Antibody variants against a bacterial putative 2'-deoxynucleoside 5'-phosphate N-hydrolase 1

The surface that this antibody Fv covered on its target, a bacterial putative 2'-deoxynucleoside 5'-phosphate N-hydrolase 1, spanned helices, loops and parts of strands, and mixed charged, polar and hydrophobic side chains. All structures and outcomes here came from computation, and none was measured in an assay.

Target sequence: MNKKVYFAGSIRGGRVDAALYQRIIEYIKKTDDVLTEHIGDLSLSVLEQGRDKDALIYEQDTAWLRECDVLIAECTCPSLGVGYELAYAEKYEKPCHIFYDKNKAELSAMLTGDSYFNIHPYEKEEDIYPILDSILK

Starting design: VH: QVQLVQSGAEVKKPGASVKVSCKAFGYTFTSPFIHWVRQAPGQGLEWVGWINTDDGFTRYAQKFQGRVTMTRDTSISTAYMELSRLRSDDTAVYYCARRGHPLGMAFASWGQGTMVTVSS VL: DIQMTQSPSSVSASVGDRVTIACQASQYIFNSLNWYQQRPGKAPQLLIYAASKLVSGVPSRFSGSGSGTDFTLTINSLQPEDFATYYCQQVFDYPLTFGGGTKLEIK

The two are predicted to dock like this:
């Protein structure tokens, strides 16, 4: 059964983060639907072209947050937007899973202190995919 | 913190409907969801579903889909669960419950329960 | 649906004993597991959330452990007020589901 996945990541993270997000999204799409499937493209666009449609982005993303079955976030690059999306998803009692590279980042206490969030530190990108399999099965 | 007070016991015949209320008192930083859980006599706990009291959206366990309707009246801080086409195996105590921040998805507040007896 | 299997269904123990109650999920649920205590005629009360985190005000003789599929509630030095039924609950995915319960009786 396909889940509707909201994937969240920093749109300011640069080419490395955008490439990572695209790989994760393509992995998820093998079995499920990703509502935010173009976030990797948006991340590159924000860095290269700037941002000019804030209200449209907000309305679209919050509609997807309310529609989704699960939120999956990559939080190695800090993002106020991802923090907002996580709080929004919690308000709507959506399952939330947070991934971060523990060798590169330390999460805010606002995330680690909220037991609602399922937090998955990883050391290597390859560690993400078995965990995703457990989340999505 | 949050106190949930439910309506009184009900006795119904098979085929009837029952509507149980759950009124919330107090305020805290919590989710707007009211969950419903039932317990048949001498049996375990069974999740029925939830209602989001902010927008009225609902989710029901598949077993109850088509027979249960959850509503709310925000003006009096009250959620309702209505179960139709009652059968004798719907005899149970019905609880409302709410999660507590920052305890994650865990029911920190429970109503006192409402006994619904279905007998012919 | 995620099935939660609790064992034993009942246990007889004496005041002062150490009691363990097991809960097994039909799939991996990480630490998305709660424990409740229910005294006769009362609503359930939350004891432990996120598999191992003790709710404020719950006596320290209660502890939870496990992750993934296998979880344990432990009561050290059992007290008279601990004779009740205990339920685990998964909150990983909908529908939310409970274990069948473990009734703890005085020996």
């Amino acid at each position: 059964m396909n889940k509707k996945v909201y994937f969240a990541g920093s749109i300011r993270g640069g080419r490395v983060d955008a490439a990572l997000y695209q790989r994760i999204i393509e992995y998820i799409k093998k079995t499920d639907d990703v509502l935010t499937e173009h976030i990797g493209d948006l991340s590159l666009s924000v860095l290269e072209q700037g941002r000019d449609k804030d209200a449209l982005i907000y309305e679209q993303d919050t509609a997807w947050l309310r529609e989704c079955d699960v939120l999956i976030a990559e939080c190695t690059c800090p993002s106020l937007g991802v923090g907002y999306e996580l709080a929004y998803a919690e308000k709507y009692e959506k399952p939330c899973h947070i991934f971060y590279d523990k060798n590169k980042a330390e999460l805010s206490a606002m995330l680690t202190g909220d037991s609602y969030f399922n937090i998955h530190p990883y050391e290597k990108e390859e560690d993400i995919y078995p965990i995703l399999d457990s989340i999505l099965k | 913190q949050v106190q949930l007070v439910q309506s009184g016991a009900e006795v119904k015949k098979p085929g009837a409907s029952v509507k149980v209320s759950c009124k919330a008192f107090g305020y805290t930083f919590t989710s707007p969801f009211i969950h419903w859980v039932r317990q048949a006599p001498g049996q375990g706990l069974e999740w029925v579903g939830w209602i989001n009291t902010d927008d009225g959206f609902t989710r029901y366990a598949q077993k109850f889909q088509g027979r249960v309707t959850m509503t709310r009246d925000t003006s009096i801080s009250t959620a309702y669960m209505e179960l139709s086409r009652l059968r004798s195996d719907d005899t149970a105590v019905y609880y409302c419950a709410r999660r507590g921040h920052p305890l994650g998805m865990a029911f920190a507040s429970w109503g006192q329960g409402t006994m619904v007896t279905v007998s012919s | 649906d995620i099935q939660m299997t609790q064992s034993p269904s009942s246990v007889s123990a004496s005041v002062g004993d150490r009691v363990t109650i097991a809960c097994q999920a039909s799939q991996y649920i990480f630490n998305s597991l709660n424990w409740y205590q229910q005294r006769p005629g009362k609503a359930p009360q939350l004891l432990i959330y996120a598999a191992s985190k003790l709710v404020s005000g719950v006596p320290s003789r209660f502890s939870g452990s496990g992750s993934g599929t296998d979880f344990t509630l432990t009561i050290n030095s059992l007290q008279p007020e601990d004779f009740a039924t205990y339920y685990c609950q998964q909150v990983f995915d909908y529908p939310l589901t409970f274990g069948g319960g473990t009734k703890l009786e005085i020996k």

Binder residues carry the prefix H: for the heavy chain or L: for the light chain, and target residues have no prefix. Numbering runs sequentially along each chain. Each variant was made from, and compared with, the current lead, meaning the best design up to that point.

Variant 1. L:Ser32Asn replaced a hydroxyl in CDR-L1 with a longer amide. The serine's contacts were unknown, because the starting design could not be placed reliably on the target. Following this mutation, the binder was predicted to bind more tightly, and it became the current lead. L:Asn32 formed a hydrogen bond with Asn118, on a target strand. Amides can both donate and accept hydrogen bonds, which probably made the two asparagines good partners.

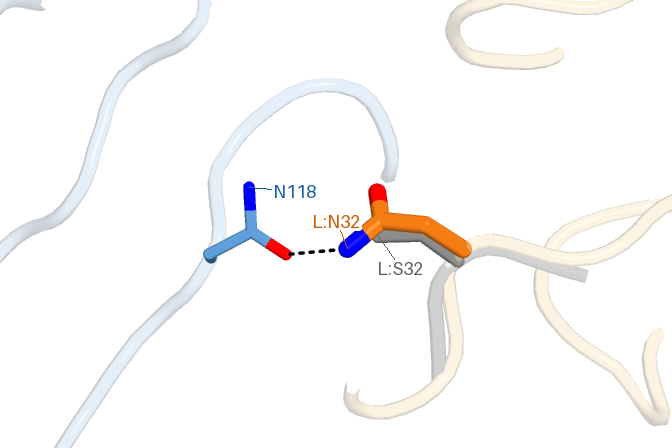
L:Ser32Asn is shown beside Asn118, with the old side chain in gray, the new one in orange and the target in blue. The close-ups each come from a single predicted structure, whose polar contacts are dashed; only those that persist from model to model count as bonds in the text.

Variant 2. H:Ser31Ala removed a CDR-H1 hydroxyl that had hydrogen-bonded to Glu93. The predicted outcome was essentially no change in affinity, and the mutation was not kept. The alanine rested against Lys91 instead. Either the hydrogen bond was worth little, as is common where water competes, or the new packing made up for it.

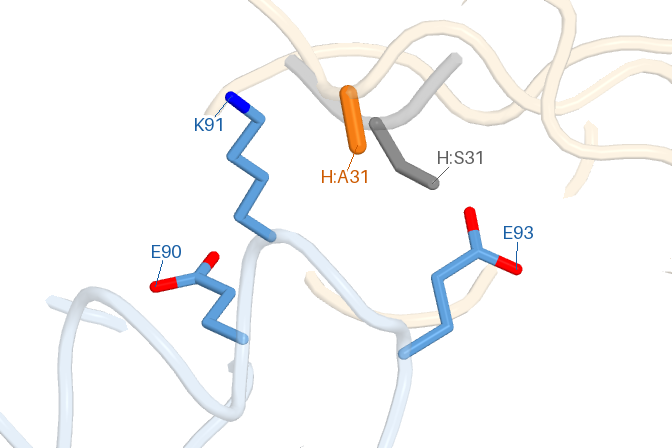
H:Ser31Ala is shown with Glu90, Lys91 and Glu93.

Variant 3. H:Ser31Asp was combined with H:Gly104Ile in CDR-H3. The serine had bonded to Glu93, while the glycine had only grazed Ser115 and Tyr116. Relative to the current lead, the pair was predicted to bind far worse, and it was dropped. No reliable model of the complex emerged. Glu93 may have repelled the aspartate, or the isoleucine may have crowded the target loop, but the two effects could not be separated.

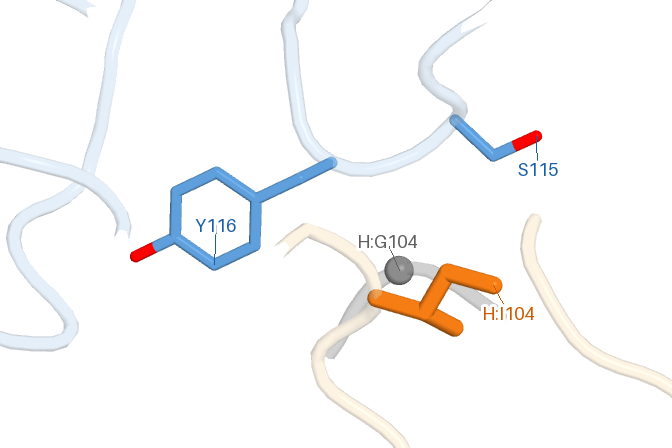
H:Gly104Ile is laid onto the earlier design's pose, next to Ser115 and Tyr116.

Variant 4. H:Pro32Tyr replaced a CDR-H1 proline that had leaned on Lys91. When introduced into the binder, it greatly improved predicted binding and was carried forward. Yet the tyrosine made no persistent contact with the target, so direct contacts did not explain the gain. Proline restricts the backbone, and exchanging it for tyrosine may have let the loop take a more suitable shape.

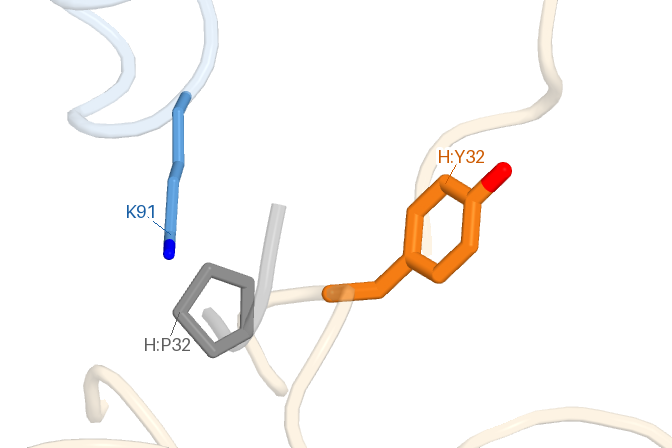
H:Pro32Tyr is shown with Lys91.

Variant 5. H:Phe57Glu put an acid in place of a CDR-H2 ring that had no lasting contact with the target. Following this mutation, the binder was expected to bind more tightly, and it became the current lead. The glutamate only brushed Arg66 and Tyr92. A polar, negative side chain may have suited the neighborhood of the arginine better than an idle hydrophobic ring, although such light contact was thin evidence.

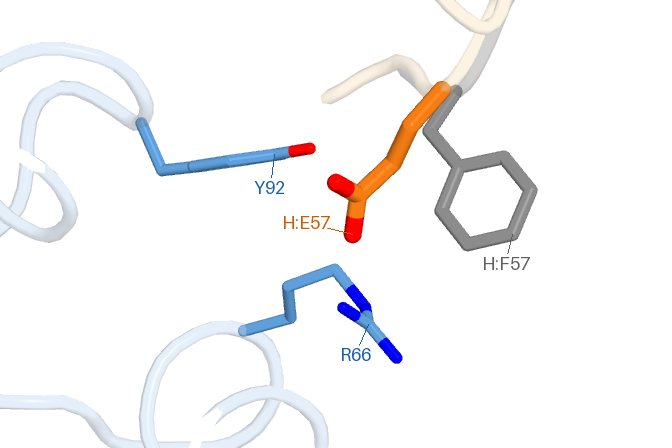
H:Phe57Glu is shown with Arg66 and Tyr92.

Variant 6. H:Phe33Leu replaced a CDR-H1 ring that had packed against Tyr92 and Glu93. The prediction was for about the same affinity, so the lead stood. Leucine packed against the same pair. H:Asp55 gained a hydrogen bond to Tyr92, and H:Arg59 gained a salt bridge with Asp69 but also approached the like-charged Lys94. Meanwhile, H:Arg99 lost its salt bridge with Glu93 and L:Tyr49 its packing against Ser115. Gains and losses apparently balanced.

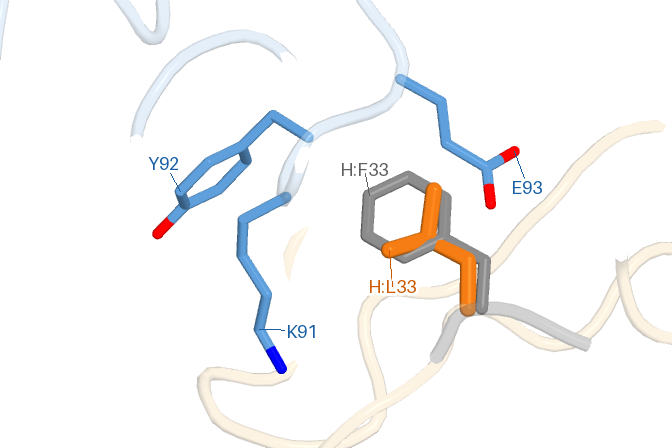
H:Phe33Leu is shown with Lys91, Tyr92 and Glu93.

Variant 7. H:Phe33Ser exchanged the same ring, with its contacts to Tyr92 and Glu93, for a small polar group. Relative to the current lead, it was modelled as binding about equally well, and it was not adopted. Serine only skimmed Lys91 and Glu93, but H:Asp54 now met Lys91, and H:Asp55 both packed against and hydrogen-bonded to Tyr92. CDR-H2 seemed to compensate for the missing ring.

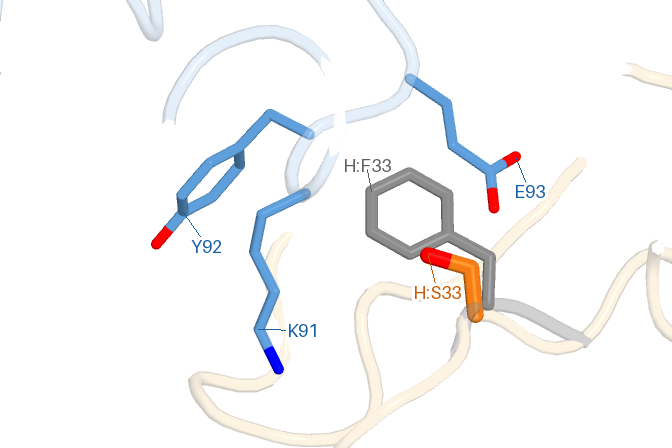
H:Phe33Ser is shown with Lys91, Tyr92 and Glu93.

Variant 8. H:Phe33Met placed a flexible hydrophobic side chain where the ring had met Tyr92 and Glu93. When introduced, it had no appreciable effect on computed binding, and the lead was unchanged. Methionine kept both contacts, H:Asp55 again bonded to Tyr92, and H:Arg99 gained packing against Glu93. Three different replacements with similar results suggested that this position did not need an aromatic ring.

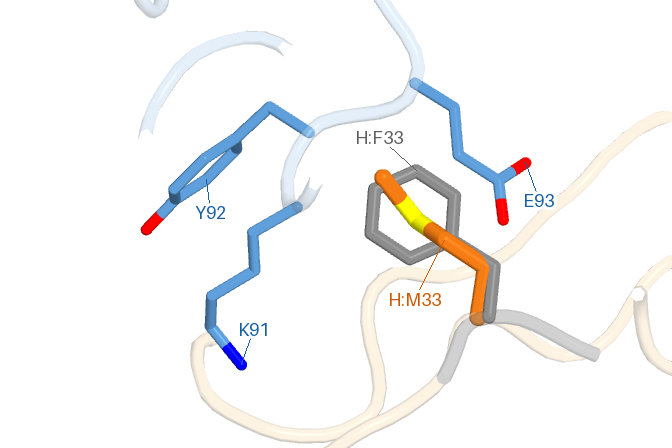
H:Phe33Met is shown with Lys91, Tyr92 and Glu93.

Variant 9. H:Gly104Ala added one methyl group to the CDR-H3 glycine that grazed Ser115 and Tyr116. Following this mutation, the binder was predicted to bind far less tightly, and glycine was retained. Alanine touched the same residues just as lightly, but the antibody shifted on the target. The backbone hydrogen bond from H:Thr30 to Lys91 and the salt bridge between H:Arg99 and Glu93 were lost. Glycine probably allowed a close approach or a backbone shape that alanine could not match.

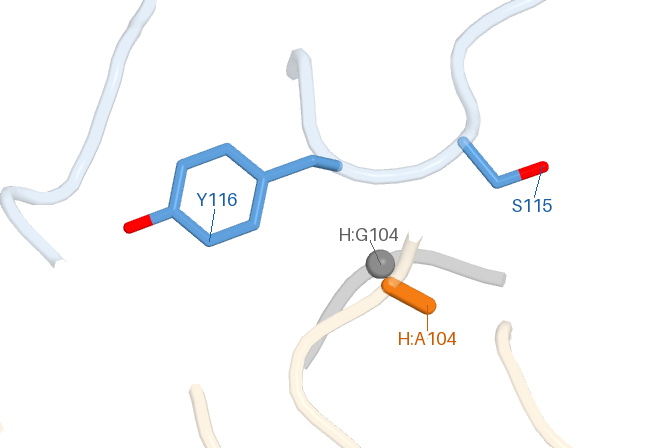
H:Gly104Ala is shown with Ser115 and Tyr116.

Variant 10. L:Asn32His substituted an imidazole ring for the amide bonded to Asn118. The predicted outcome was a large loss of affinity, so asparagine stayed. Histidine still hydrogen-bonded to Asn118 and also packed against it. However, L:Phe30 lost contact with His97 while gaining it with Asn118, and L:Tyr28 came away from Ser134. The bulkier ring likely disturbed the seating of CDR-L1, a cost that keeping one hydrogen bond could not offset.

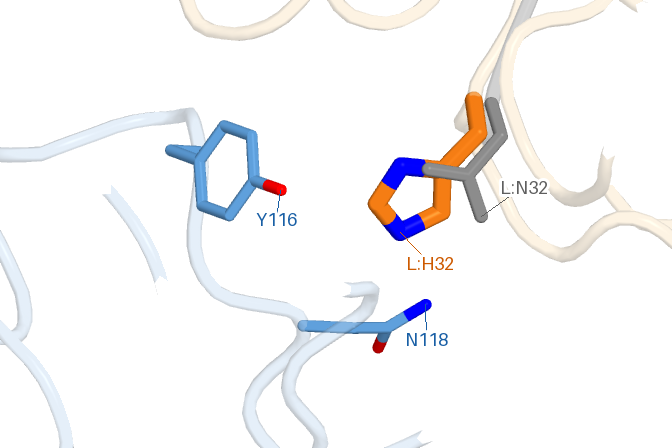
L:Asn32His is shown with Tyr116 and Asn118.

Variant 11. H:Phe33Gly came together with H:Glu57Tyr. The phenylalanine had packed against Tyr92 and Glu93, and the glutamate had brushed Arg66 and Tyr92. Relative to the current lead, the pair was predicted to bind better, and both mutations were carried forward. H:Tyr57 lay against Tyr92 and hydrogen-bonded to Lys94 and the backbone of Arg66. H:Gly33 hardly reached Glu93, but H:Trp50 gained packing against Tyr92 and a hydrogen bond to Glu93, and the H:Ser31 backbone bonded to Lys91. Tyrosine offered both a ring and a polar tip, while glycine may have made room for the tryptophan. Neither mutation could be credited alone.

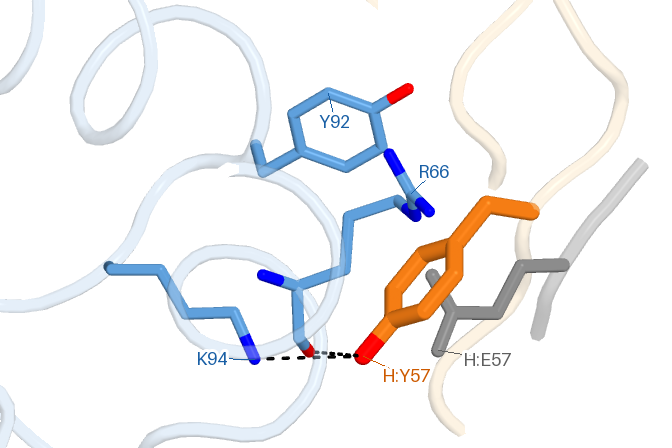
H:Glu57Tyr is shown with Arg66, Tyr92 and Lys94.

Variant 12. H:Trp50Val shrank the CDR-H2 residue that packed against Tyr92 and Glu93 and hydrogen-bonded to the latter. When introduced, it impaired predicted binding and was set aside. Valine scarcely touched Glu93. H:Tyr57 lost its bond to Arg66 and its packing against Tyr92, and H:Ser31 lost its bond to Lys91. New contacts joined the H:Gly33 backbone to Glu93, H:Asn52 to Tyr92 and H:Asp54 to Lys91, but these apparently could not replace the broad face and hydrogen-bond donor of the indole.

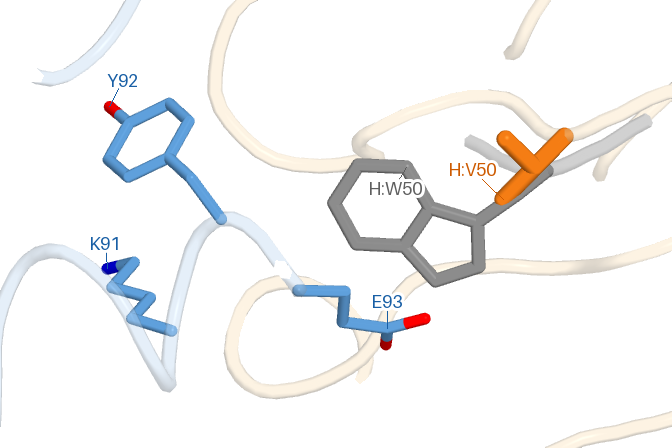
H:Trp50Val is shown with Lys91, Tyr92 and Glu93.

Variant 13. H:Arg99Ile replaced a CDR-H3 arginine that formed a salt bridge with Glu90 and lay against Glu90, Glu93 and Tyr116. Following this mutation, the binder was expected to bind far less tightly, and arginine was kept. Isoleucine made only faint contact with Glu93. H:His35 gained packing against that glutamate, but the H:Ser31 backbone bond to Lys91 disappeared. A short, uncharged side chain was probably a poor partner for two acidic residues.

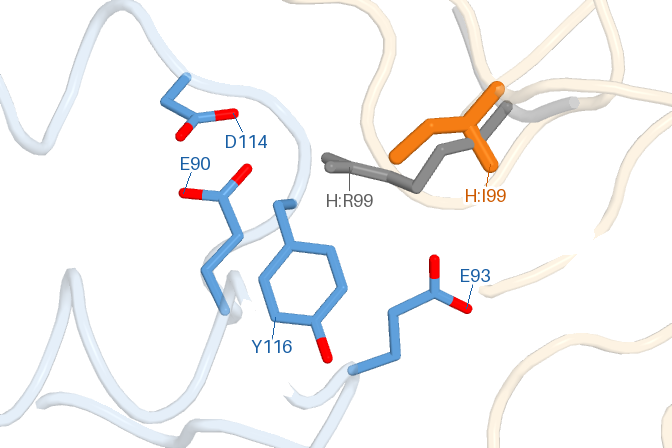
H:Arg99Ile is shown with Glu90, Glu93, Asp114 and Tyr116.

Variant 14. H:Gly104Val put a branched side chain where glycine lightly touched Ser115 and Tyr116. The predicted outcome was a large loss of affinity, and the variant was discarded. Valine just reached Ser115. Although H:Asp54 gained a salt bridge with Lys91, the backbones of H:Thr30 and H:Ser31 lost their bonds to that lysine, and H:Pro102 lost its bond to the Ser115 backbone. As with alanine, a side chain here seemed to upset contacts well beyond its own position.

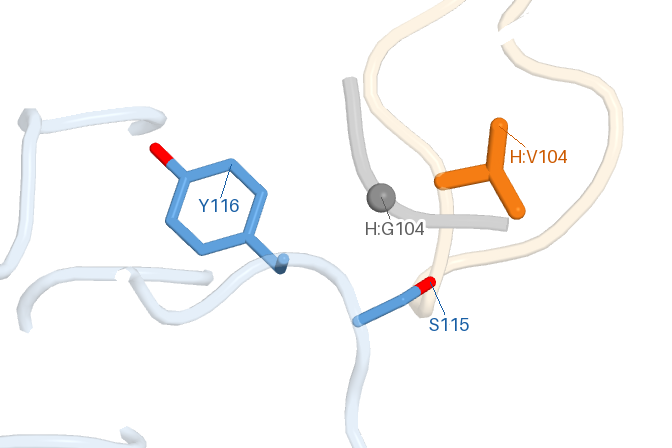
H:Gly104Val is shown with Ser115 and Tyr116.

Variant 15. H:Tyr57Gly was paired with the framework mutation L:Tyr49Trp. H:Tyr57 had engaged Arg66, Tyr92 and Lys94, and L:Tyr49 had rested on Ser115. Relative to the current lead, the pair was predicted to bind far worse, and neither was kept. Glycine made no stable contact, whereas tryptophan still rested on Ser115. H:Pro102 traded its bond with the Ser115 backbone for another to the same residue, the H:Gly104 backbone also bonded to Ser115, and H:Asp54 formed a salt bridge with Lys91. The contacts of H:Ser31 with Lys91 and L:Phe30 with His97 were lost. Removing H:Tyr57 was a plausible cause, but the larger framework ring may have contributed.

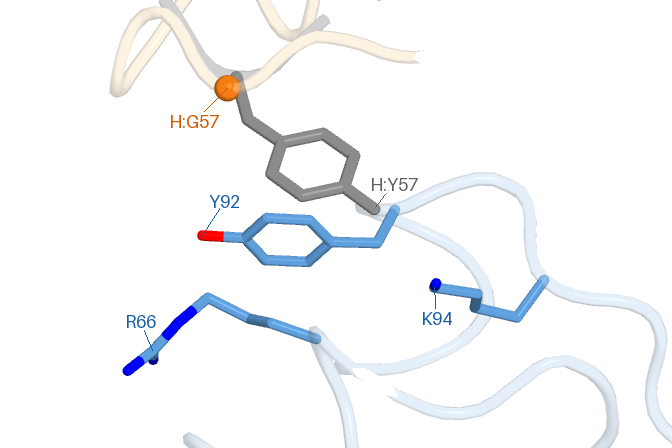
H:Tyr57Gly is shown with Arg66, Tyr92 and Lys94.

The best design overall was variant 11, which differed from the start by H:Pro32Tyr, H:Phe33Gly, H:Phe57Tyr (by way of glutamate) and L:Ser32Asn. It was predicted to bind far better than the starting design, and its interface was modelled with confidence.

Final design: VH: QVQLVQSGAEVKKPGASVKVSCKAFGYTFTSYGIHWVRQAPGQGLEWVGWINTDDGYTRYAQKFQGRVTMTRDTSISTAYMELSRLRSDDTAVYYCARRGHPLGMAFASWGQGTMVTVSS VL: DIQMTQSPSSVSASVGDRVTIACQASQYIFNNLNWYQQRPGKAPQLLIYAASKLVSGVPSRFSGSGSGTDFTLTINSLQPEDFATYYCQQVFDYPLTFGGGTKLEIK

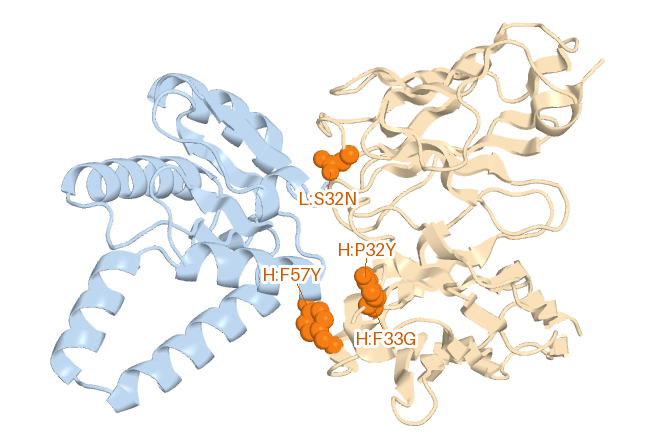
The whole final complex is shown with the target in pale blue, the binder in pale orange and the side chains that differ from the start as orange spheres.

Taken together, the predictions favored a heavy chain that gripped the target from Glu90 to Lys94. This called for a long, positive side chain at H:99 facing Glu90 and Glu93, and a large aromatic hydrogen-bond donor at H:50 against Tyr92 and Glu93. Tyrosine at H:57, reaching Arg66, Tyr92 and Lys94, was favored together with glycine at the otherwise tolerant H:33. Tyrosine was also much preferred to proline at H:32, seemingly for indirect reasons. The backbones of H:Thr30 and H:Ser31 held Lys91, while H:His35, H:Asp55 and H:Met105 added contacts that were not tested by mutation.

On the light chain, the predictions favored a compact amide at L:32 to pair with Asn118, leaving the ring of L:Phe30 against His97, His120, Ile131, Ser134 and Ile135. The changes to avoid were histidine at L:32, short hydrophobic side chains at H:50 or H:99, and removal of the H:57 side chain together with a larger ring at L:49. At H:104 the predictions favored glycine: it hardly touched the target, yet even one added methyl group carried a large cost in predicted binding.